The binder covers a surface made of an N-terminal strand and the neighbouring helices of an addiction module antitoxin from Campylobacterales, or possibly of one domain of that protein. The surface mixes hydrophobic side chains with lysines and glutamates. All structures and binding outcomes described here come from computation, not experiment.

Target sequence: MNFNIETIPRFEKDVKKLKKKFPKIKNDLIKLINKLSSNPEIGITLGENIFKVRFPNSSIPTGKSGGFRIITYYKSDDTLYLVTIYSKTEQDNILTEKLKKIVQEEIVNY

Starting design, an 83-residue minibinder: ENRLDLFIYFKVSGDNAEAEVSVIDDNGKVKVTRFSVNNSDSSGRSKDELLREIIERAAAEATKLLDEAGDYDYFSFRYERVD

The predicted pose of the binder on its target:
């Protein structure tokens, strides 16, 4: 059984922006990828194989509020795409319909 | 703008797990580490336990290689696992 995880350009741009405020984000992402390698469907489903994963932001105090939200898309049981990431301290939730459009335009139909 | 590409490849076969972790910068410089985990006569880890161990070691090696590669603007990740 083959299993892949990949970032897309949108996610990479999100990380670049977040790195300016959250310098430990690289370490957080490695921990997240490690966890996803063991279980690619963690988080809550938003439908159509899209998931929202909450993950600690080690650049802020734990336990209060905030943390990262990562949107993933699991295509055909082979590849888990890291679609977008945001910090709850910077941004409210993204509408599910918008996330579905992003996946369609940037992964499925790119 | 500087770019680092992280690649991680795993292969798990019987009592052995192998990994290759590489970081490539935008100048084409490649840093690679390869390692394996296998059962000893005394341990007999399950396939799942072996996989979890090799994944954890690969994360540590990726952190090390990324730190050694220096600063970056963009970070991409590719992971492949073959059972």
């Amino acid at each position: 059984m083959n299993f892949n995880i990949e970032t897309i350009p949108r996610f990479e741009k999100d990380v670049k922006k977040l790195k300016k405020k959250f310098p430990k984000i690289k370490n957080d992402l490695i921990k997240l990828i490690n966890k996803l390698s063991s279980n690619p469907e963690i988080g809550i489903t938003l439908g159509e194989n899209i998931f929202k994963v909450r993950f600690p932001n080690s650049s802020i105090p734990t336990g209060k509020s905030g943390g990262f939200r990562i949107i993933t898309y699991y295509k055909s049981d082979d590849t888990l795409y890291l679609v977008t990431i945001y910090s709850k301290t910077e941004q409210d939730n993204i509408l599910t319909e918008k996330l579905k459009k992003i996946v369609q335009e940037e992964i499925v139909n790119y | 703008e500087n770019r680092l590409d992280l690649f991680i490849y795993f292969k798990v076969s019987g009592d052995n797990a192998e990994a290759e972790v590489s970081v490539i910068d935008d100048n084409g410089k490649v840093k690679v580490t390869r390692f394996s985990v296998n059962n000893s006569d005394s341990s007999g880890r399950s396939k799942d336990e072996l996989l979890r161990e090799i994944i954890e070691r690969a994360a540590a090696e990726a952190t090390k290689l990324l730190d050694e590669a220096g600063d970056y603007d963009y970070f991409s990740f590719r992971y492949e696992r073959v059972d």

In the starting model, the binder's fourth strand pairs with the target strand through backbone hydrogen bonds to Phe3, Ile5 and Thr7. The binder's helix lies against target Lys26, Ile30, Asn34 and Ser37, while the loop between these elements meets target Lys16 and Lys19. Each variant is made from the best design so far, called the incumbent, and compared with it. All mutations are in the binder.

## Variant 1: position 79

Tyr79Phe leaves the modelled interaction about as strong as before, and the starting design remains the incumbent. This fourth-strand residue keeps its backbone hydrogen bond to target Ile5 and its packing against Phe3, Ile5 and Ser37, losing only the contact with Asn4. The tyrosine hydroxyl appears dispensable.

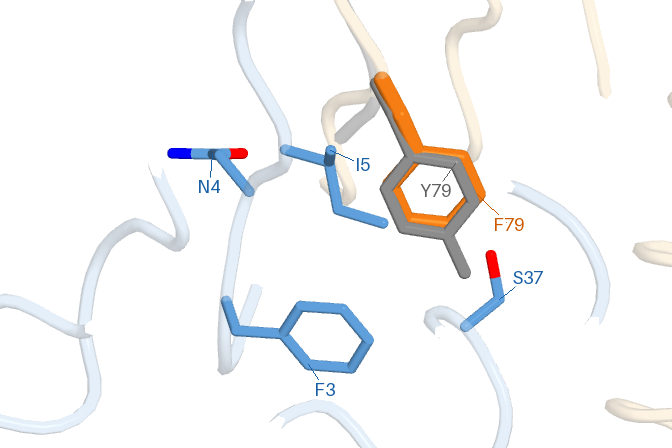
Tyr79Phe beside target Phe3, Asn4, Ile5 and Ser37, with the old side chain in gray, the new one in orange and target residues in blue. The close-ups each come from a single predicted structure, whose polar contacts are dashed; the discussion ignores those that don't recur across predictions.

## Variant 2: position 80

With Glu80Lys, the modelled interaction gets stronger, and the variant becomes the incumbent. The glutamate, also on the fourth strand, only grazes target Phe3 and Asn4; the lysine grazes these and Asn2. Such faint contacts do not explain the gain. Removing a negative charge near the target strand, which carries Glu6, may help.

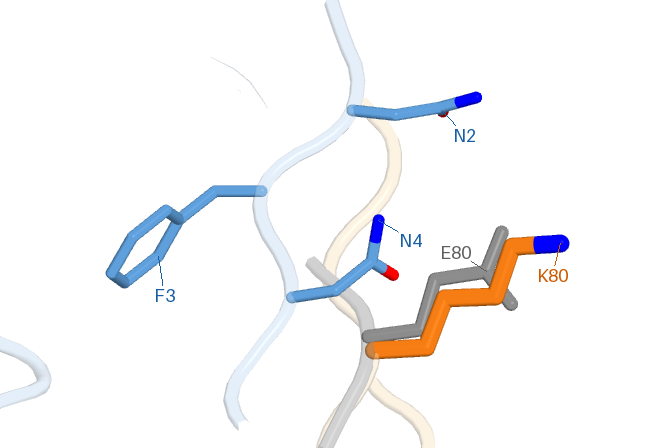
Glu80Lys with target Asn2, Phe3 and Asn4.

## Variant 3: position 77

Phe77Ile strengthens the modelled interaction and is carried forward alongside Lys80. The phenylalanine rests against target Ile5 and Ile33, whereas the isoleucine rests against Thr7 and Ile33 and preserves the backbone hydrogen bonds to Thr7. Binder Tyr79 now reaches target Ile33 too. A smaller, β-branched side chain suits a strand and may let its neighbour settle into this hydrophobic patch.

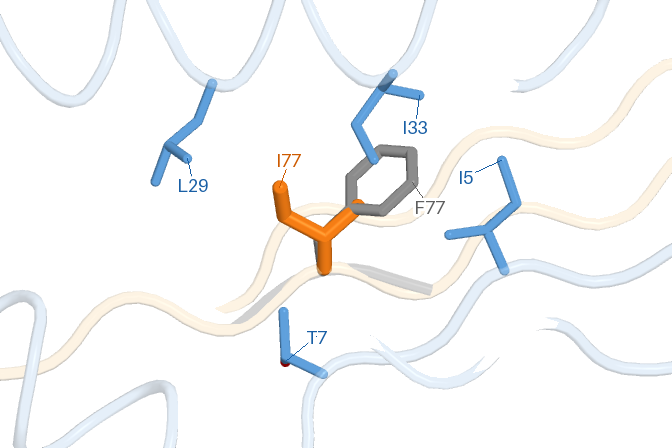
Phe77Ile among target Ile5, Thr7, Leu29 and Ile33.

## Variant 4: position 83

Asp83Glu makes no appreciable difference to the modelled interaction and is not retained. The C-terminal aspartate forms a backbone hydrogen bond with target Met1, while the glutamate only brushes Met1 and Asn2. A bond between flexible chain ends is probably worth little.

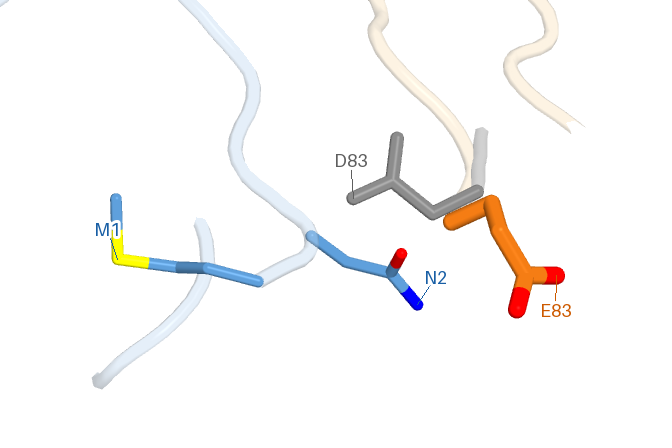
Asp83Glu near target Met1 and Asn2.

## Variant 5: position 74

After Tyr74Arg, the modelled interaction is much weaker, so the incumbent stands. At the start of the fourth strand, the tyrosine lies against Glu12, Lys13 and Lys16 of a target helix and hydrogen-bonds to Lys16. The arginine instead forms a salt bridge with target Glu6, bonds to the Thr7 backbone and contacts Ile8 and Pro9.

The binder moves accordingly: its Phe75 now pairs with target Thr7, its Arg3 trades Glu12 for Glu6, and its Leu66 leaves Lys26 and Ile30. The tyrosine seems to help hold the strand pairing in register.

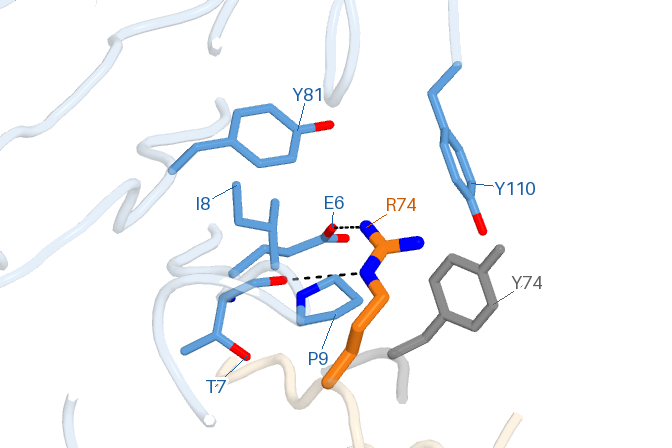
Tyr74Arg, with the old binder laid onto the new pose, near target Glu6, Thr7, Ile8 and Pro9.

## Variant 6: positions 74 and 78

Tyr74Lys + Arg78Val greatly weakens the modelled interaction and is discarded. The binder adopts another pose, in which neither new residue keeps hold of the target. Lost are the tyrosine's contacts with the target helix, along with the arginine's salt bridge to target Glu6 and hydrogen bonds to Thr7. Either loss could matter, and this variant cannot separate them.

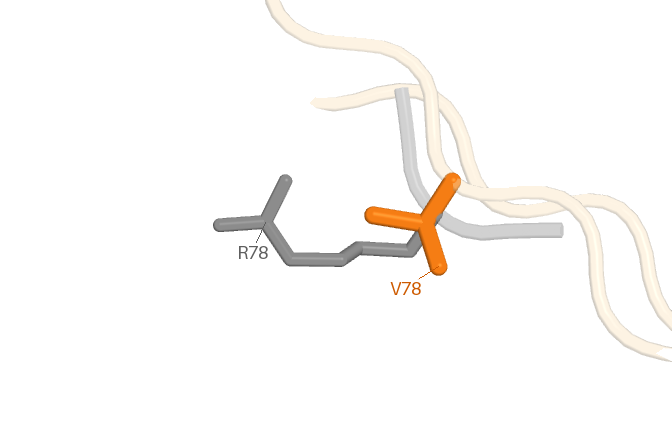
Arg78Val, with the old binder laid onto the new pose and no target residue close enough to draw.

## Variant 7: positions 72 and 79

The modelled interaction holds roughly steady with Tyr72Met + Tyr79Leu, and neither mutation is kept. In the loop, Met72 preserves the backbone hydrogen bond to target Lys19 and the packing against Lys26, but no longer packs against Lys19. Leu79 retains target Ile5 and Ile33, giving up Phe3 and Ser37 while reaching Met1.

Elsewhere, binder Phe10 and Leu51 gain contact with target Met1 and Gly70 bonds to Lys26. Binder Ile55, Asp67 and Arg81 lose their respective links to target Asn34, Lys26 and Phe3. These changes may offset one another.

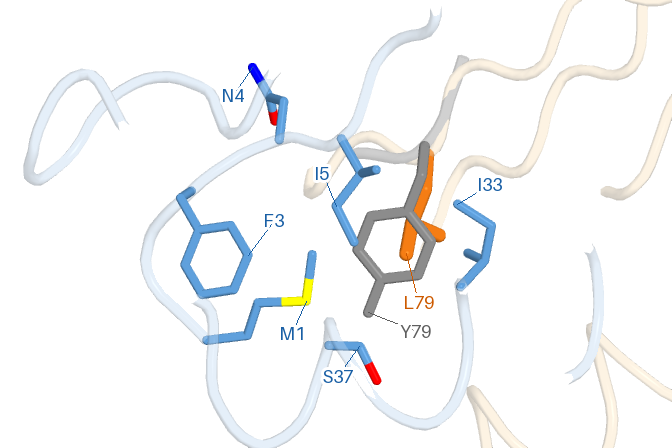
Tyr79Leu with target Met1, Phe3, Asn4, Ile5, Ile33 and Ser37.

## Variant 8: position 80

Lys80Phe yields a modelled interaction of similar strength, so the lysine stays. The ring settles against target Asn4, which the lysine only skims. Because an uncharged residue does about as well, the earlier gain here more plausibly reflects removal of the glutamate than addition of a positive charge.

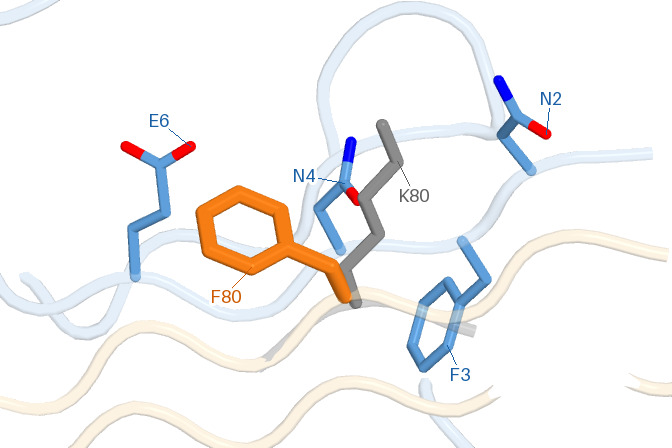
Lys80Phe beside target Asn2, Phe3, Asn4 and Glu6.

## Variant 9: positions 3 and 74

Arg3Gln + Tyr74Phe makes the modelled interaction far weaker, and the incumbent is unchanged. On the binder's first strand, Gln3 offers target Glu12 a hydrogen bond in place of a salt bridge. Phe74 still lies against target Glu12 and Lys16, but loses Lys13 and has no hydroxyl to bond with Lys16.

Binder Arg78 picks up a salt bridge to Glu12, yet the loop loosens, with Asp71 releasing target Lys19 and Tyr72 releasing Lys26. The arginine's charge, the tyrosine's hydroxyl or both may be important.

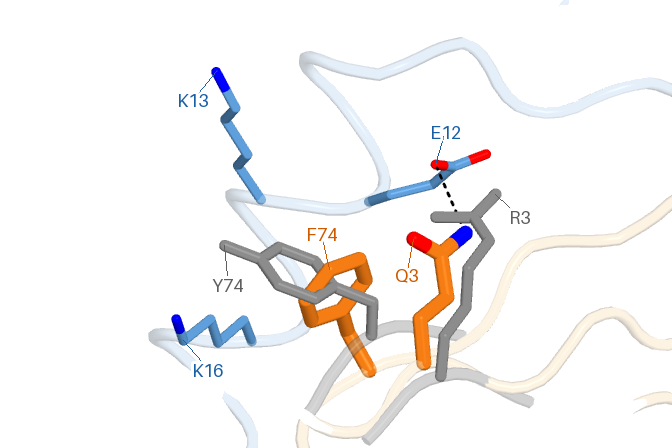
Arg3Gln + Tyr74Phe with target Glu12, Lys13 and Lys16.

## Variant 10: positions 62 and 82

A large drop in the strength of the modelled interaction follows Ala62Arg + Val82Leu, which is set aside. Originally, Ala62 in the helix just reaches target Ile30, and Val82 in the tail just reaches Met1 and Asn2. The binder now sits differently, with neither replacement in lasting contact. A long, charged side chain may fit poorly beside hydrophobic Ile30, although its effect is not isolated.

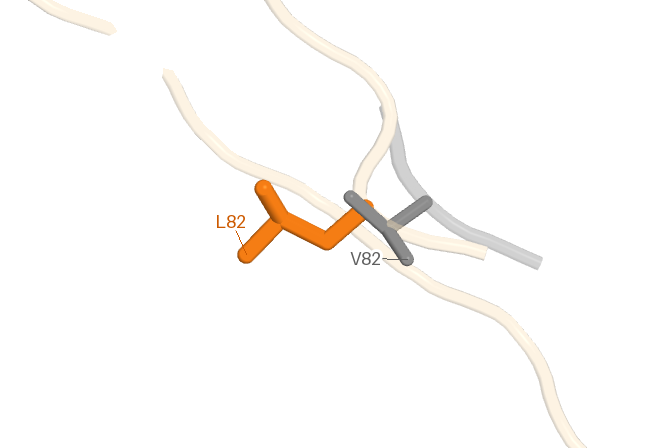
Val82Leu, with the old binder laid onto the new pose and no target residue within drawing range.

## Variant 11: positions 81 and 83

Arg81Gln + Asp83Asn has no clear effect on the modelled interaction and is not adopted. Gln81 maintains the backbone pairing with target Phe3 but lacks the arginine's hydrogen bond to the Ser37 backbone. Asn83 gives up the bond to target Met1 and only grazes Asn2. Neither lost bond appears essential.

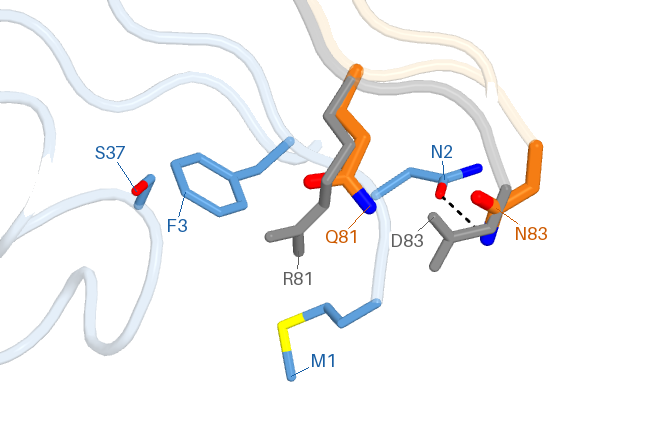
Arg81Gln + Asp83Asn near target Met1, Asn2, Phe3 and Ser37.

## Variant 12: position 74

With Tyr74Asp, the modelled interaction gets much weaker, and the tyrosine is retained. The aspartate loses the ring's contacts with the target helix and places a negative charge near Glu12. Binder Phe75 gains contact with target Val15, but Asp71 and Tyr72 lose their salt bridge and packing with target Lys19 and Lys26. Repulsion may contribute, but since arginine also fares badly, loss of the tyrosine itself is the likelier common cause.

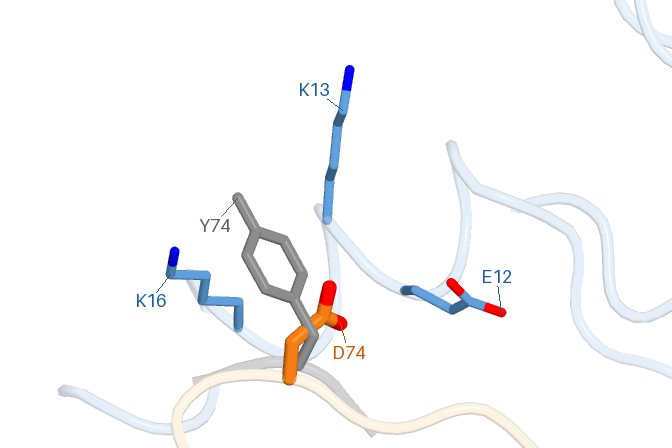
Tyr74Asp facing target Glu12, Lys13 and Lys16.

## Variant 13: positions 73 and 76

Asp73Ser + Ser76Thr sharply weakens the modelled interaction and is dropped. In the loop, Ser73 only brushes target Lys16, against which the aspartate packs. On the strand, Thr76 contacts target Glu12 as the serine does, but binder Arg3 loses its salt bridge to that glutamate. The added methyl group might crowd the bridge, or Lys16 might need an acidic neighbour; the pair leaves this unresolved.

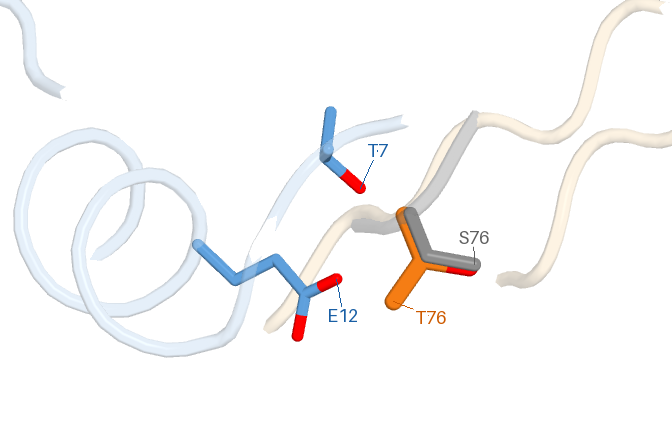
Ser76Thr beside target Thr7 and Glu12.

## Variant 14: position 63

The modelled interaction is essentially unchanged by Thr63Tyr, and the incumbent stands. From the binder's helix, the threonine makes only glancing contact with target Asn27 and Ile30. The tyrosine packs against both and hydrogen-bonds to the Asn27 backbone, so added contact does not necessarily bring a predicted gain.

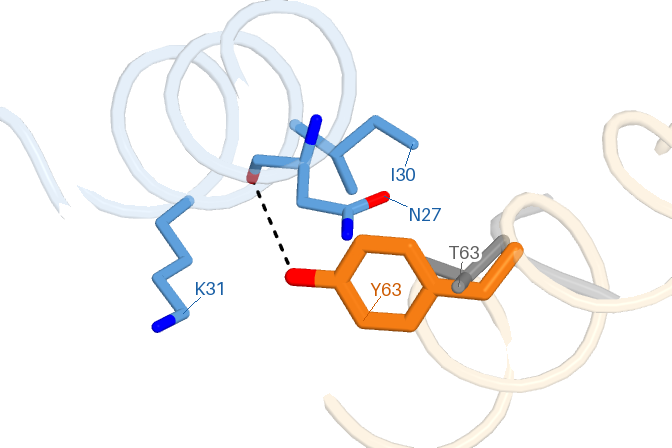
Thr63Tyr with target Asn27, Ile30 and Lys31.

## Variant 15: position 83

Asp83Asn alone neither strengthens nor weakens the modelled interaction noticeably, and it is not kept. The backbone bond to target Met1 gives way to light contact with Met1 and Asn2, while binder Arg78 gains a salt bridge to target Glu12. The terminal side chain seems not to need its charge.

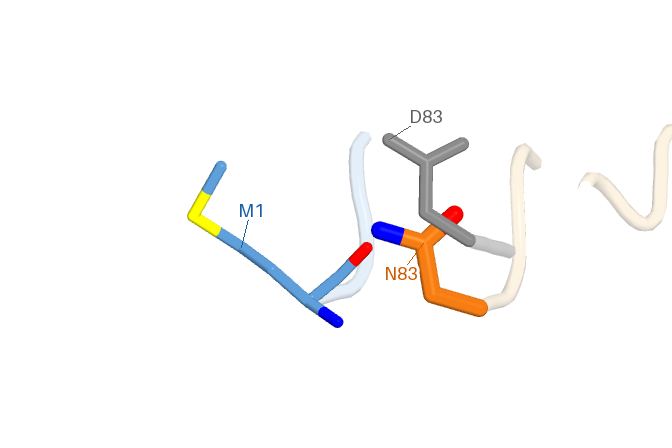
Asp83Asn near target Met1.

## Variant 16: position 16

Asn16Thr leaves the modelled interaction at about the same level, so the incumbent carries on. This position lies on the binder's second strand, where neither side chain makes persistent contact with the target, consistent with the lack of effect.

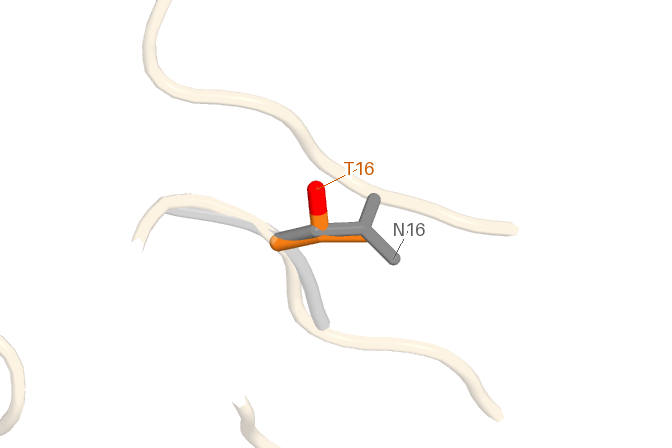
Asn16Thr, with no target residue near enough to show.

## Variant 17: position 82

Val82Trp produces little or no change in the modelled interaction and is not taken forward. The tryptophan lies against target Asn2, whereas the valine only skims Met1 and Asn2. Tolerance of so large a residue casts more suspicion on Arg62 in variant 10, without proving it responsible.

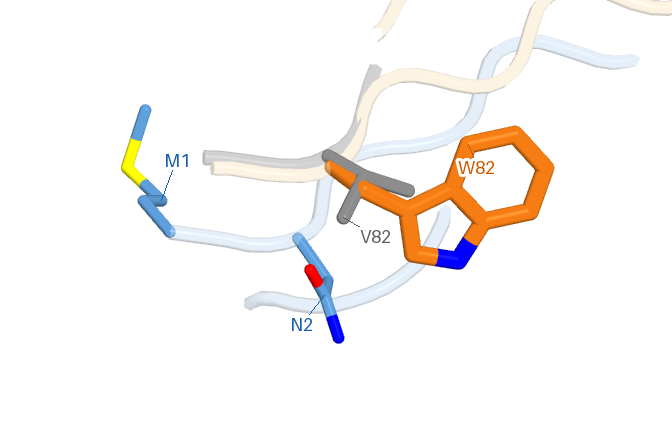
Val82Trp beside target Met1 and Asn2.

## Variant 18: positions 59 and 79

The modelled interaction gets stronger with Ala59Leu + Tyr79Phe, which becomes the incumbent. In the helix, the alanine hardly reaches target Ile30, but the leucine fits against Ile30, Ile33 and Asn34. Phe79 keeps the backbone bond to target Ile5 and the packing with Ile5, Ile33 and Ser37, while losing Phe3.

Binder Arg52 gains hydrogen bonds to target Asn34, Ser37 and Ser38, whereas Ile55, Asp67 and Arg81 lose their respective links to Asn34, Lys26 and Phe3. Tyr79Phe alone is neutral in the starting design, which suggests that leucine filling a hydrophobic gap drives the gain. Leu59 is not tested alone, however, and the mutations may cooperate.

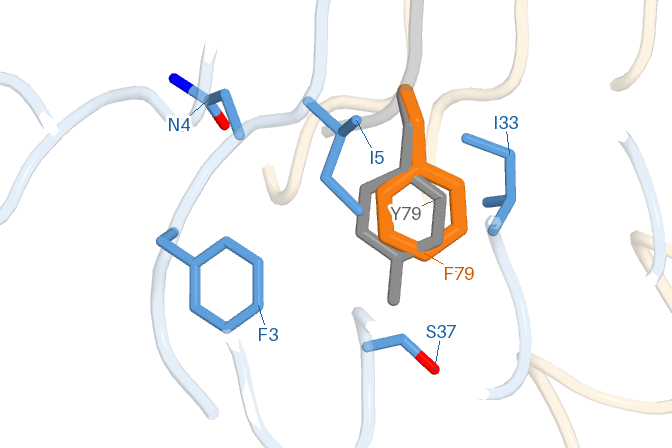
Tyr79Phe among target Phe3, Asn4, Ile5, Ile33 and Ser37.

## Variant 19: position 83

On the new incumbent, Asp83Asn leaves the strength of the modelled interaction much as it is, and the aspartate stays. Neither side chain holds a lasting contact with the target in this background, in keeping with the earlier tolerance at this position.

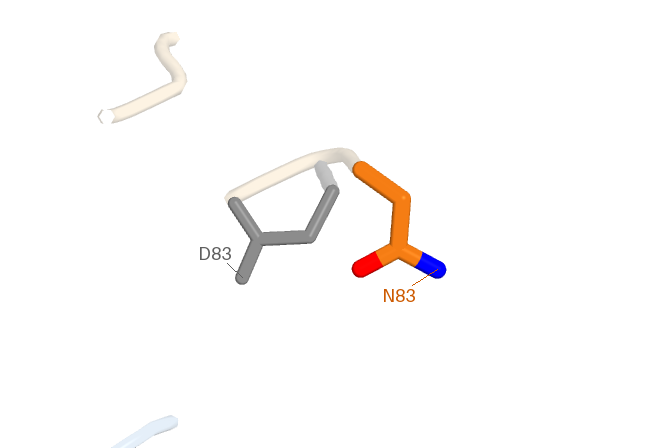
Asp83Asn, with no target residue close enough to appear.

## The resulting design

The best design overall is variant 18, which carries Ala59Leu + Phe77Ile + Tyr79Phe + Glu80Lys. Its modelled interaction is much stronger than that of the starting design, and its interface is predicted with confidence.

Final sequence: ENRLDLFIYFKVSGDNAEAEVSVIDDNGKVKVTRFSVNNSDSSGRSKDELLREIIERALAEATKLLDEAGDYDYFSIRFKRVD

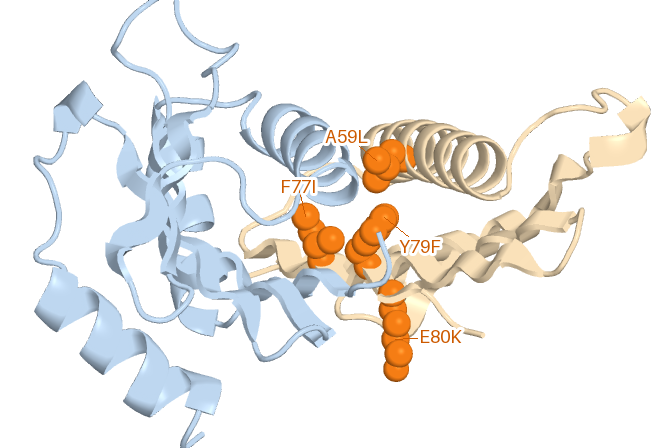
The whole final complex, with the target in pale blue, the binder in pale orange and side chains that differ from the start as orange spheres.

## What the target wants from a binder

The predictions favor a binder strand paired with target Ile5 and Thr7, flanked by hydrophobic side chains that cover Ile5, Ile30 and Ile33. Isoleucine is preferred to phenylalanine at binder position 77, and position 79 accepts tyrosine, phenylalanine or, in a double mutant, leucine. Leu59 extends this packing from the helix, with Arg52 bonding to target Asn34, Ser37 and Ser38. At position 80, lysine or phenylalanine is preferable to glutamate.

The charged target helix appears to need tyrosine at binder position 74, against Glu12, Lys13 and Lys16. The favored designs also keep Arg3 and Arg78 opposite target Glu12 and Glu6, Asp71 and Asp73 beside target Lys19 and Lys16, and a small Ser76. Evidence for Arg3, Asp73, Ser76 and Arg78 comes only from paired mutations, and Asp71 is not varied.

The predictions argue against charged replacements for Tyr74, disruption of the polar network around target Glu12 and Lys16 and, more tentatively, arginine at position 62 beside target Ile30. The changes tried at binder positions 16, 63 and 81 to 83 offer no predicted advantage, even where they add contact.